# Shaping a minibinder against a PEP-CTERM protein

The starting design is a 65-residue minibinder that sits against a largely loop-built surface of a PEP-CTERM sorting domain-containing protein from Burkholderiales. Every structure and binding effect here is computed, not measured.

Target sequence: MTESPLLRGSAALLLFAASAATQATLITFDEHPYVPGPPGDEYAWYADPIGNRYDHLGVAIGDGYLRPPESDSTYTRSQFVLGGPSFSIRFTGTLPTYVSLSFTSPSPTLRSTVTASGPSFSAMADTGGFYWAGEELGLVETPFHQNTVASFHSATGIAQLDFDTFALSRNIGKIDNLYFGNVPAVPEPGSLALWAAGLGVLGAVARRQASRRS

Starting design: MDGSGLPFKVEVLDFKVLSDDAVRVVLEDTVESLKSAHKVADRNDLELIIDVFKGKFILEYRRKQ

Modelled complex:
Amino acid sequence: MTESPLLRGSAALLLFAASAATQATLITFDEHPYVPGPPGDEYAWYADPIGNRYDHLGVAIGDGYLRPPESDSTYTRSQFVLGGPSFSIRFTGTLPTYVSLSFTSPSPTLRSTVTASGPSFSAMADTGGFYWAGEELGLVETPFHQNTVASFHSATGIAQLDFDTFALSRNIGKIDNLYFGNVPAVPEPGSLALWAAGLGVLGAVARRQASRRS
Amino acid sequence: MDGSGLPFKVEVLDFKVLSDDAVRVVLEDTVESLKSAHKVADRNDLELIIDVFKGKFILEYRRKQ
């Protein structure tokens, strides 16, 4: 009899909880106050480029612009990102296996897509909306007008999010609440992390018991 | 570039000459505006870039280079 069950259980739970707590990042885009552009151009949506402000978190955001809250939207009640024509999000550290974000078209009348890709993974989320198919066909509606959370999972990791609209649109999507890590995003993130920690501890204990004098 | 005579079938909310080769036109964000914006581009052989901002289409028409 060489082990203390309390000491083993306590150490395993503590280590698992610490690992879970450090393996998920949430960017609300409220971390840096919006800086308005010079007065005079009310249509200057591109005044505050994100640049490298989030690189230290293992994510590089290309062609993204910080925006103040929109007073007439329940979706963009806090600061958010408006994507430009080359908008992309690239994960530069350890690749997350779970990524989620709030994603919407810049307009209820325009279709936008986000594609998550990784070493052996590709999946797409689509807002629905209209696109121009030339003068003969006119506007074509696709299903699913969405103001939704896009969620992606890949055990091999997710390296990049790419955004697209019709070729004629420069701002291609609104995003907020970018979550990435190795723990699933949930409405109550602490609850799921705690359940994962509990399952991990149970698994470790079961393996040790299985090797008793077994 | 003089785009003030472009034949929109919807109300033009604002208009601005950006350069010799480009104009900005602002329309309300509606299906009818989107259709009119594309038809104007196609029928006048213009490049069209659409920004969406504050519930409006901010259209940029450019001569094809």

The binder's third strand, residues 49 to 53, runs along target Ser169 to Asn171, making backbone hydrogen bonds. Its second and fourth strands touch target Tyr43 and form salt bridges with target Asp41 and Arg170. Its helix leans on target Leu110, Phe130, Trp132 and Leu139.

## Round 1: Asp29Asn/Asp42Tyr

Predicted affinity following Asp29Asn/Asp42Tyr turns out lower. The binder's loop residue Asp29 hydrogen-bonds to target Ser107 and Thr109, and its helical Asp42 to target Trp132. The variant has no reliable placement, so its contacts are unknown. Removing two carboxylates, both good acceptors, may be the cost. The start remains the working design.

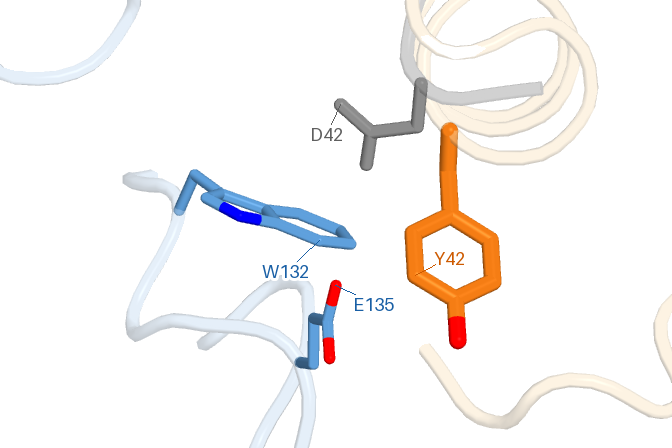
Asp42Tyr beside target Trp132 and Glu135, with the old side chain gray, the new one orange and target residues blue. Throughout, dashed lines are the polar contacts of just the one model drawn; some don't hold up in repeat predictions, and the text doesn't count them.

## Round 2: Ile50Ser/Phe57His

If Ile50Ser/Phe57His is introduced, binding is predicted to suffer. Binder Ile50 bonds through its backbone to target Ser169 and Arg170, while Phe57, on the fourth strand, rests on target Leu110. No convincing complex emerges. Serine is a weaker strand former and histidine a more polar neighbor for leucine, so either could be responsible. Neither is kept.

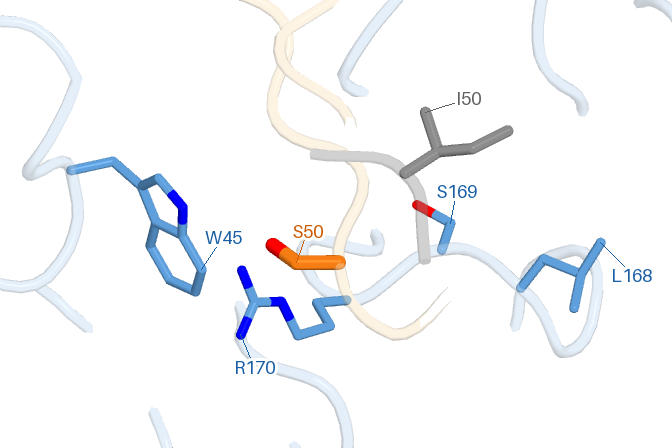
Ile50Ser, laid onto the earlier pose, with target Trp45, Leu168, Ser169 and Arg170.

## Round 3: Asp29Ala/Asp51Asn

In the presence of Asp29Ala/Asp51Asn, modelled binding appears diminished. Alanine lacks a side chain able to hydrogen-bond to target Ser107 and Thr109. Binder Asp51 hydrogen-bonds to target Trp45 and forms a salt bridge with target Arg170, and asparagine keeps its shape without the charge. Either loss could explain the uncertain docking, and the working design stands.

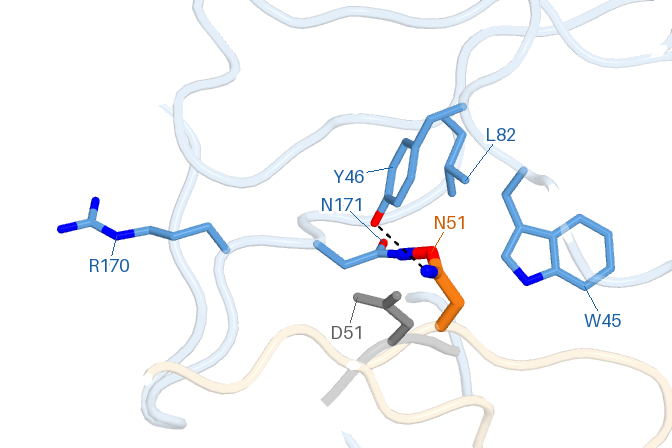
Asp51Asn near target Trp45, Tyr46, Arg170 and Asn171.

## Round 4: Ile58Phe

Computed affinity following Ile58Phe is essentially unchanged. On the binder's fourth strand, phenylalanine lies against target Tyr43 as isoleucine does. Binder Leu34 picks up target Thr109, but the Arg24 salt bridge, Val26's contact with target Tyr43 and the Asp51 hydrogen bond all go. The ring seems to fit without any net benefit, so isoleucine stays.

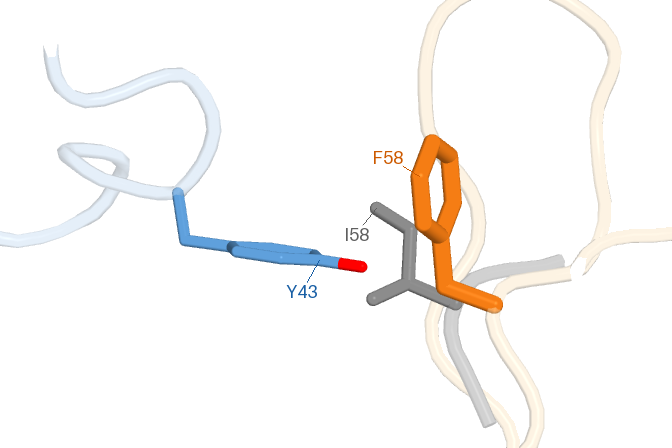
Ile58Phe next to target Tyr43.

## Round 5: Val31Tyr/Leu48Asn

With Val31Tyr/Leu48Asn introduced, the predicted verdict is weaker binding. The binder's helical Val31 meets target Phe130, whereas Leu48, on the third strand, only grazes target Leu168. The variant cannot be placed with confidence. Tyrosine may crowd the helix contact, or asparagine may unsettle the strand, and both are dropped.

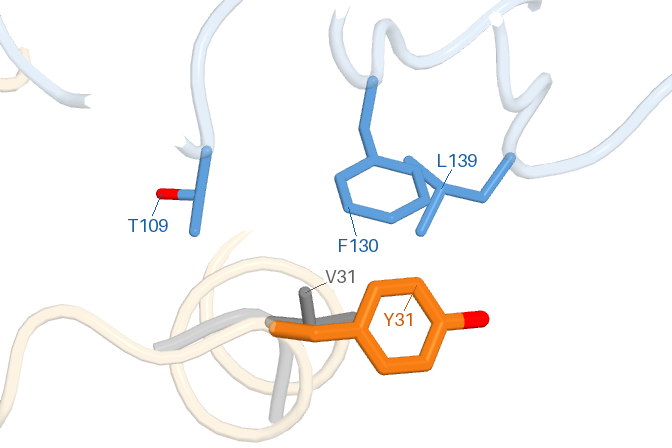
Val31Tyr among target Thr109, Phe130 and Leu139.

## Round 6: Arg24Ser/Leu34Asn

In the presence of Arg24Ser/Leu34Asn, predicted binding falls. Binder Arg24 pairs with target Asp41 and lies along target Tyr43; serine has neither the charge nor the reach. Binder Leu34 nestles against target Leu110 and Leu139, greasy surroundings for an amide. Both are plausible causes, but no dependable pose is available to separate them. Neither is carried forward.

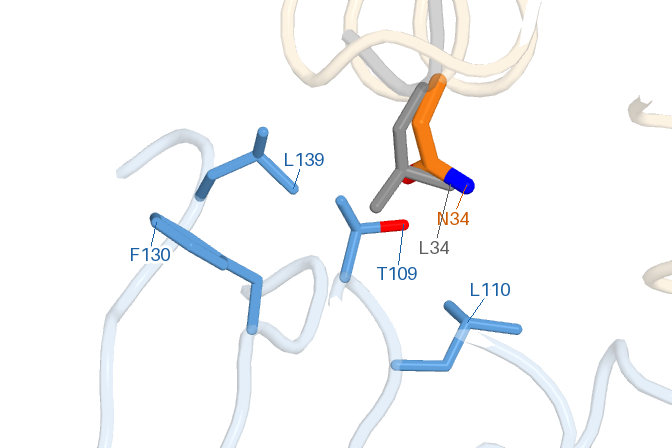
Leu34Asn, laid onto the earlier pose, with target Thr109, Leu110, Phe130 and Leu139.

## Round 7: Leu34His/Glu60Gln

Modelled affinity following Leu34His/Glu60Gln comes out lower. Histidine brings a polar ring to the helix position facing the target's leucines, and glutamine removes the fourth-strand charge that pairs with target Arg170. The binding geometry is unresolved, so the blame cannot be divided. The working design is still the start.

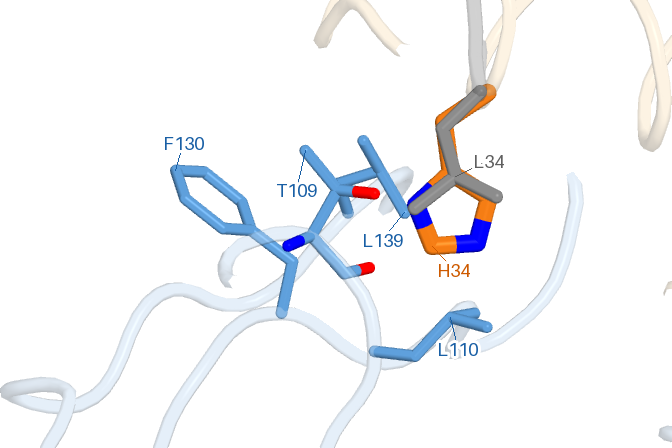
Leu34His near target Thr109, Leu110, Phe130 and Leu139.

## Round 8: Ile50Thr/Val52Phe

If Ile50Thr/Val52Phe is introduced, the prediction is a large improvement in binding. Threonine keeps isoleucine's strand-friendly branching and backbone bonds. It adds hydrogen bonds to target Ser169 and the backbone of target Ala167, and touches target Leu168. Phenylalanine retains valine's contacts with target Pro106, Ser107 and Asn171 while reaching Pro108 and Leu168 too.

Nearby, binder Phe53 gains target Leu82 and binder Phe57 gains target Leu168. On the helix, Leu34 trades target Leu110 and Leu139 for Ala167, and Asp42 lets go of target Trp132. A better-seated third strand probably accounts for the gain, though neither replacement can claim it alone. This becomes the working design.

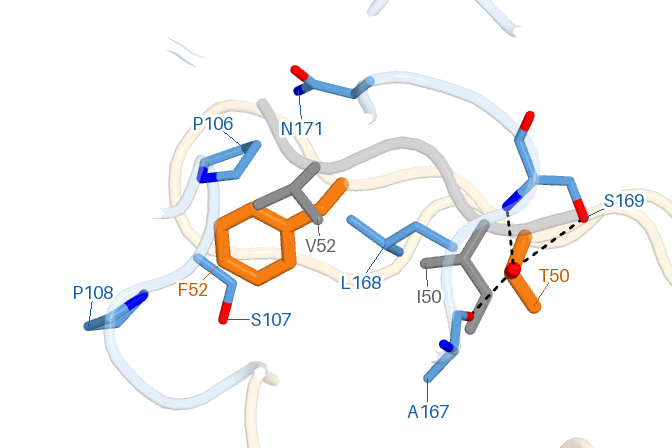
Val52Phe and Ile50Thr with target Pro106 to Pro108, Ala167 to Ser169, and Asn171.

## Round 9: Arg24Ala/Phe52Val

In the presence of Arg24Ala/Phe52Val, predicted binding is greatly diminished. Valine takes away the ring that spans target Pro106 to Pro108 and Leu168, while alanine cannot reproduce Arg24's contacts with target Asp41 and Tyr43. No trustworthy pose results. Because both change together, this does not isolate the worth of Phe52. Both reductions in size are discarded.

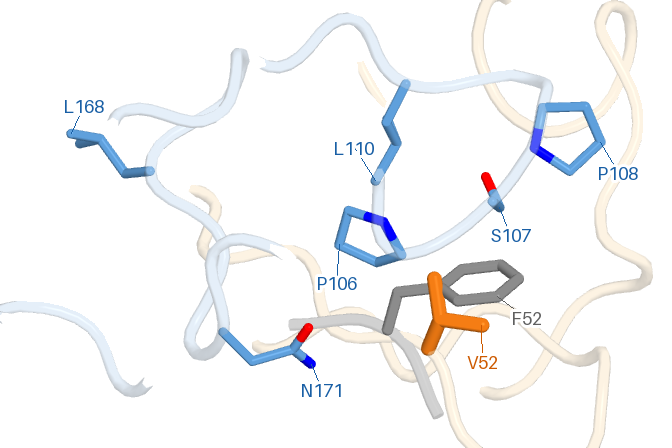
Phe52Val near target Pro106, Ser107, Pro108 and Leu168.

## Round 10: Asp51Leu/Phe57Gln

Computed affinity following Asp51Leu/Phe57Gln turns out much lower. Binder Asp51 now lies against target Trp45 and Arg170 and hydrogen-bonds to the former, which leucine's side chain cannot do. Glutamine offers a polar group where binder Phe57 covers target Leu110 and Leu168. Both look chemically mismatched, although the variant's placement is too uncertain to tell. The working design holds.

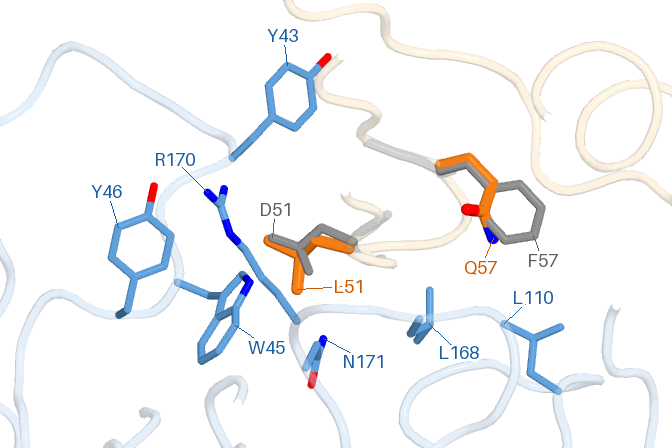
Asp51Leu and Phe57Gln, laid onto the earlier pose, with target Trp45, Leu110, Leu168 and Arg170.

## Round 11: Pro7Ile/Lys9Asp

With Pro7Ile/Lys9Asp introduced, binding is predicted to improve. Both positions lie in a loop near the binder's N terminus, and neither touches the target consistently before or after. The only contact change is binder Lys35 leaving target Leu139, which does not explain the gain. An effect on the binder's own fold or charge is possible. Both join the working design.

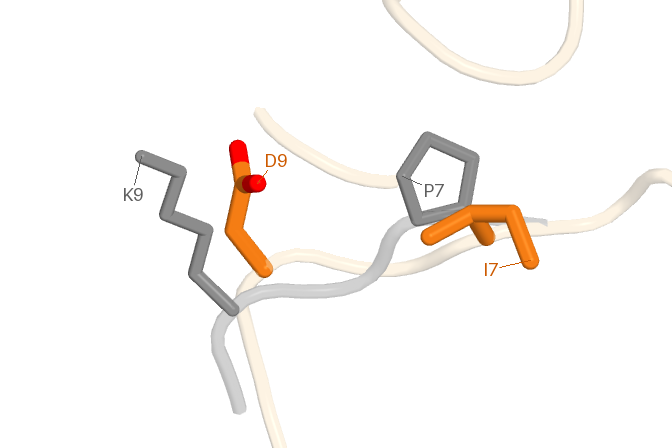
Pro7Ile and Lys9Asp, with no target residue close enough to draw.

## Round 12: Asp14Tyr/Leu34Tyr

In the presence of Asp14Tyr/Leu34Tyr, modelled binding drops sharply. Binder Asp14, on the first strand, merely brushes target Tyr43, and Leu34 now rests on target Ala167. The variant finds no well-defined position. Like asparagine and histidine before it, tyrosine puts a polar group at 34, which may suit that spot poorly, but each comes with a second replacement. The pair is set aside.

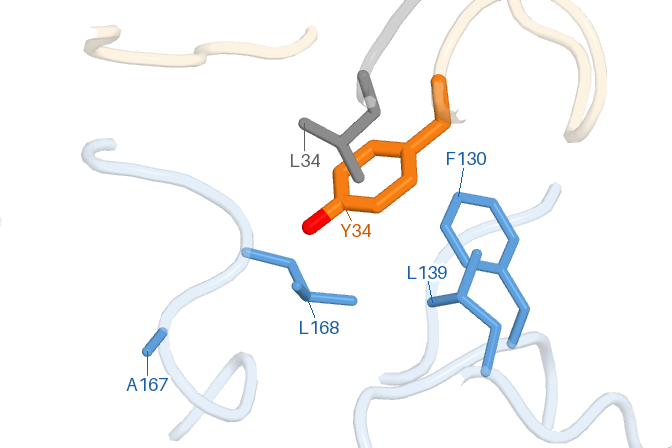
Leu34Tyr among target Phe130, Leu139, Ala167 and Leu168.

## Round 13: Lys16Phe/Glu60Lys

Predicted affinity following Lys16Phe/Glu60Lys is far lower. On the binder's first strand, Phe16 reaches target Tyr43 where lysine makes no lasting contact, and binder Ile58 gains target Trp45. Lys60, however, forfeits the salt bridge to target Arg170. Binder Phe53 also leaves target Tyr43, and binder Lys54 loses its hydrogen bond to the backbone of target Glu42. The charge reversal is a likely culprit, though Phe16 may disturb the packing too. Neither is retained.

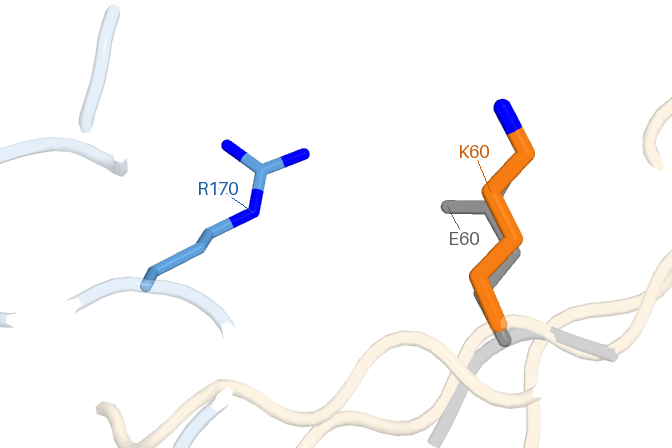
Glu60Lys beside target Arg170.

## Round 14: His38Trp

If His38Trp is introduced, the computed verdict is stronger binding. This helix position touches target Trp132 and Leu168 in the start, but by now has no persistent target contact, and tryptophan makes none either. Elsewhere, binder Asp29 gains hydrogen bonds to target Ser107 and Thr109, Leu34 recovers target Leu110, and Phe52 loses target Pro108. The benefit seems indirect, perhaps through the seating of the helix. Trp38 enters the working design.

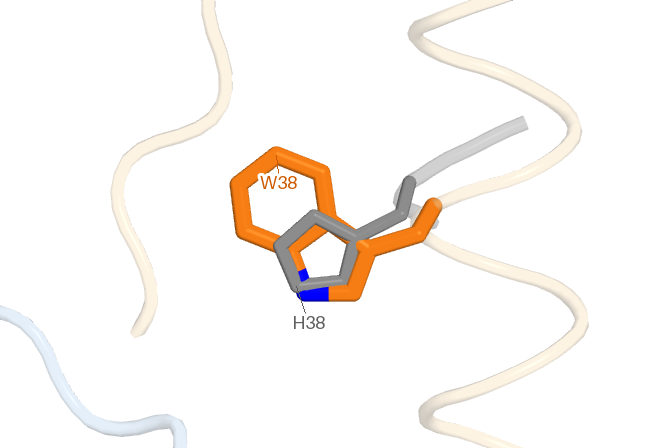
His38Trp, with no target residue near enough to be shown.

## Round 15: Asp51Arg

In the presence of Asp51Arg, predicted binding is much weakened. Arginine still lies against target Trp45 and Arg170, but loses the hydrogen bond to Trp45 and sets a positive charge beside Arg170. The salt bridge from binder Glu60 and the hydrogen bond from binder Lys54 also disappear, despite new contacts from Trp38 to target Ala167 and from Phe52 to target Pro108. Together with the asparagine and leucine variants, this suggests that the site prefers a negatively charged acceptor. Asp51 stays.

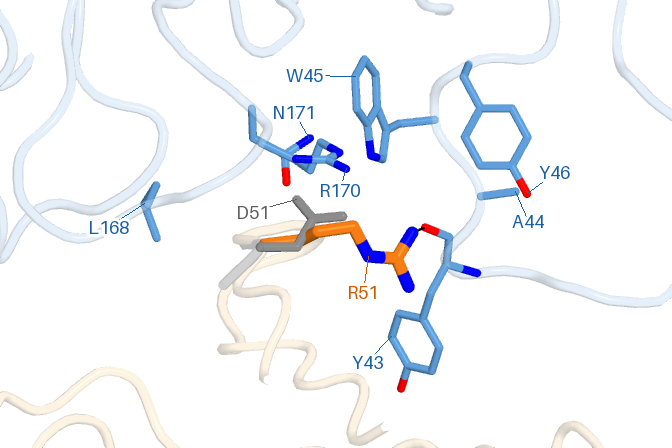
Asp51Arg near target Tyr43, Trp45, Tyr46 and Arg170.

## The final design

The best design comes from round 14 and carries Pro7Ile/Lys9Asp/His38Trp/Ile50Thr/Val52Phe. It is predicted to bind far better than the start, through a confidently modelled interface.

Final design: MDGSGLIFDVEVLDFKVLSDDAVRVVLEDTVESLKSAWKVADRNDLELITDFFKGKFILEYRRKQ

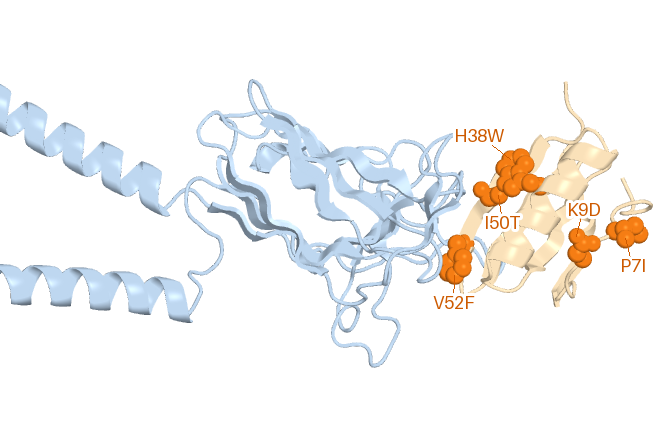
The whole final complex, with the target pale blue, the binder pale orange and side chains that differ from the start as orange spheres.

## What this target wants

The predictions favor a binder strand paired with target Ser169 and Arg170. Along it, they favor threonine at 50 for extra hydrogen bonds together with phenylalanine at 52 against target Pro106, Ser107 and Leu168. Between them belongs aspartate at 51, facing target Trp45 and Arg170, the clearest preference tested on its own.

Around that core, the modelled interface uses an acid at 60 for target Arg170, arginine at 24 for target Asp41, and aspartate at 29 for target Ser107 and Thr109. Nonpolar side chains at 31, 34 and 57 cover target Phe130, Leu110, Ala167 and Leu168. These preferences rest on paired replacements and are less certain. Binder Val26, Phe53 and Ile58 surround target Tyr43, with phenylalanine an even trade at 58. Trp38 and the Ile7/Asp9 pair are favored without steady target contacts.

The predictions argue against removing or reversing the acids near target Arg170 and, more tentatively, against shortening Arg24 or putting polar groups at 31, 34 and 57.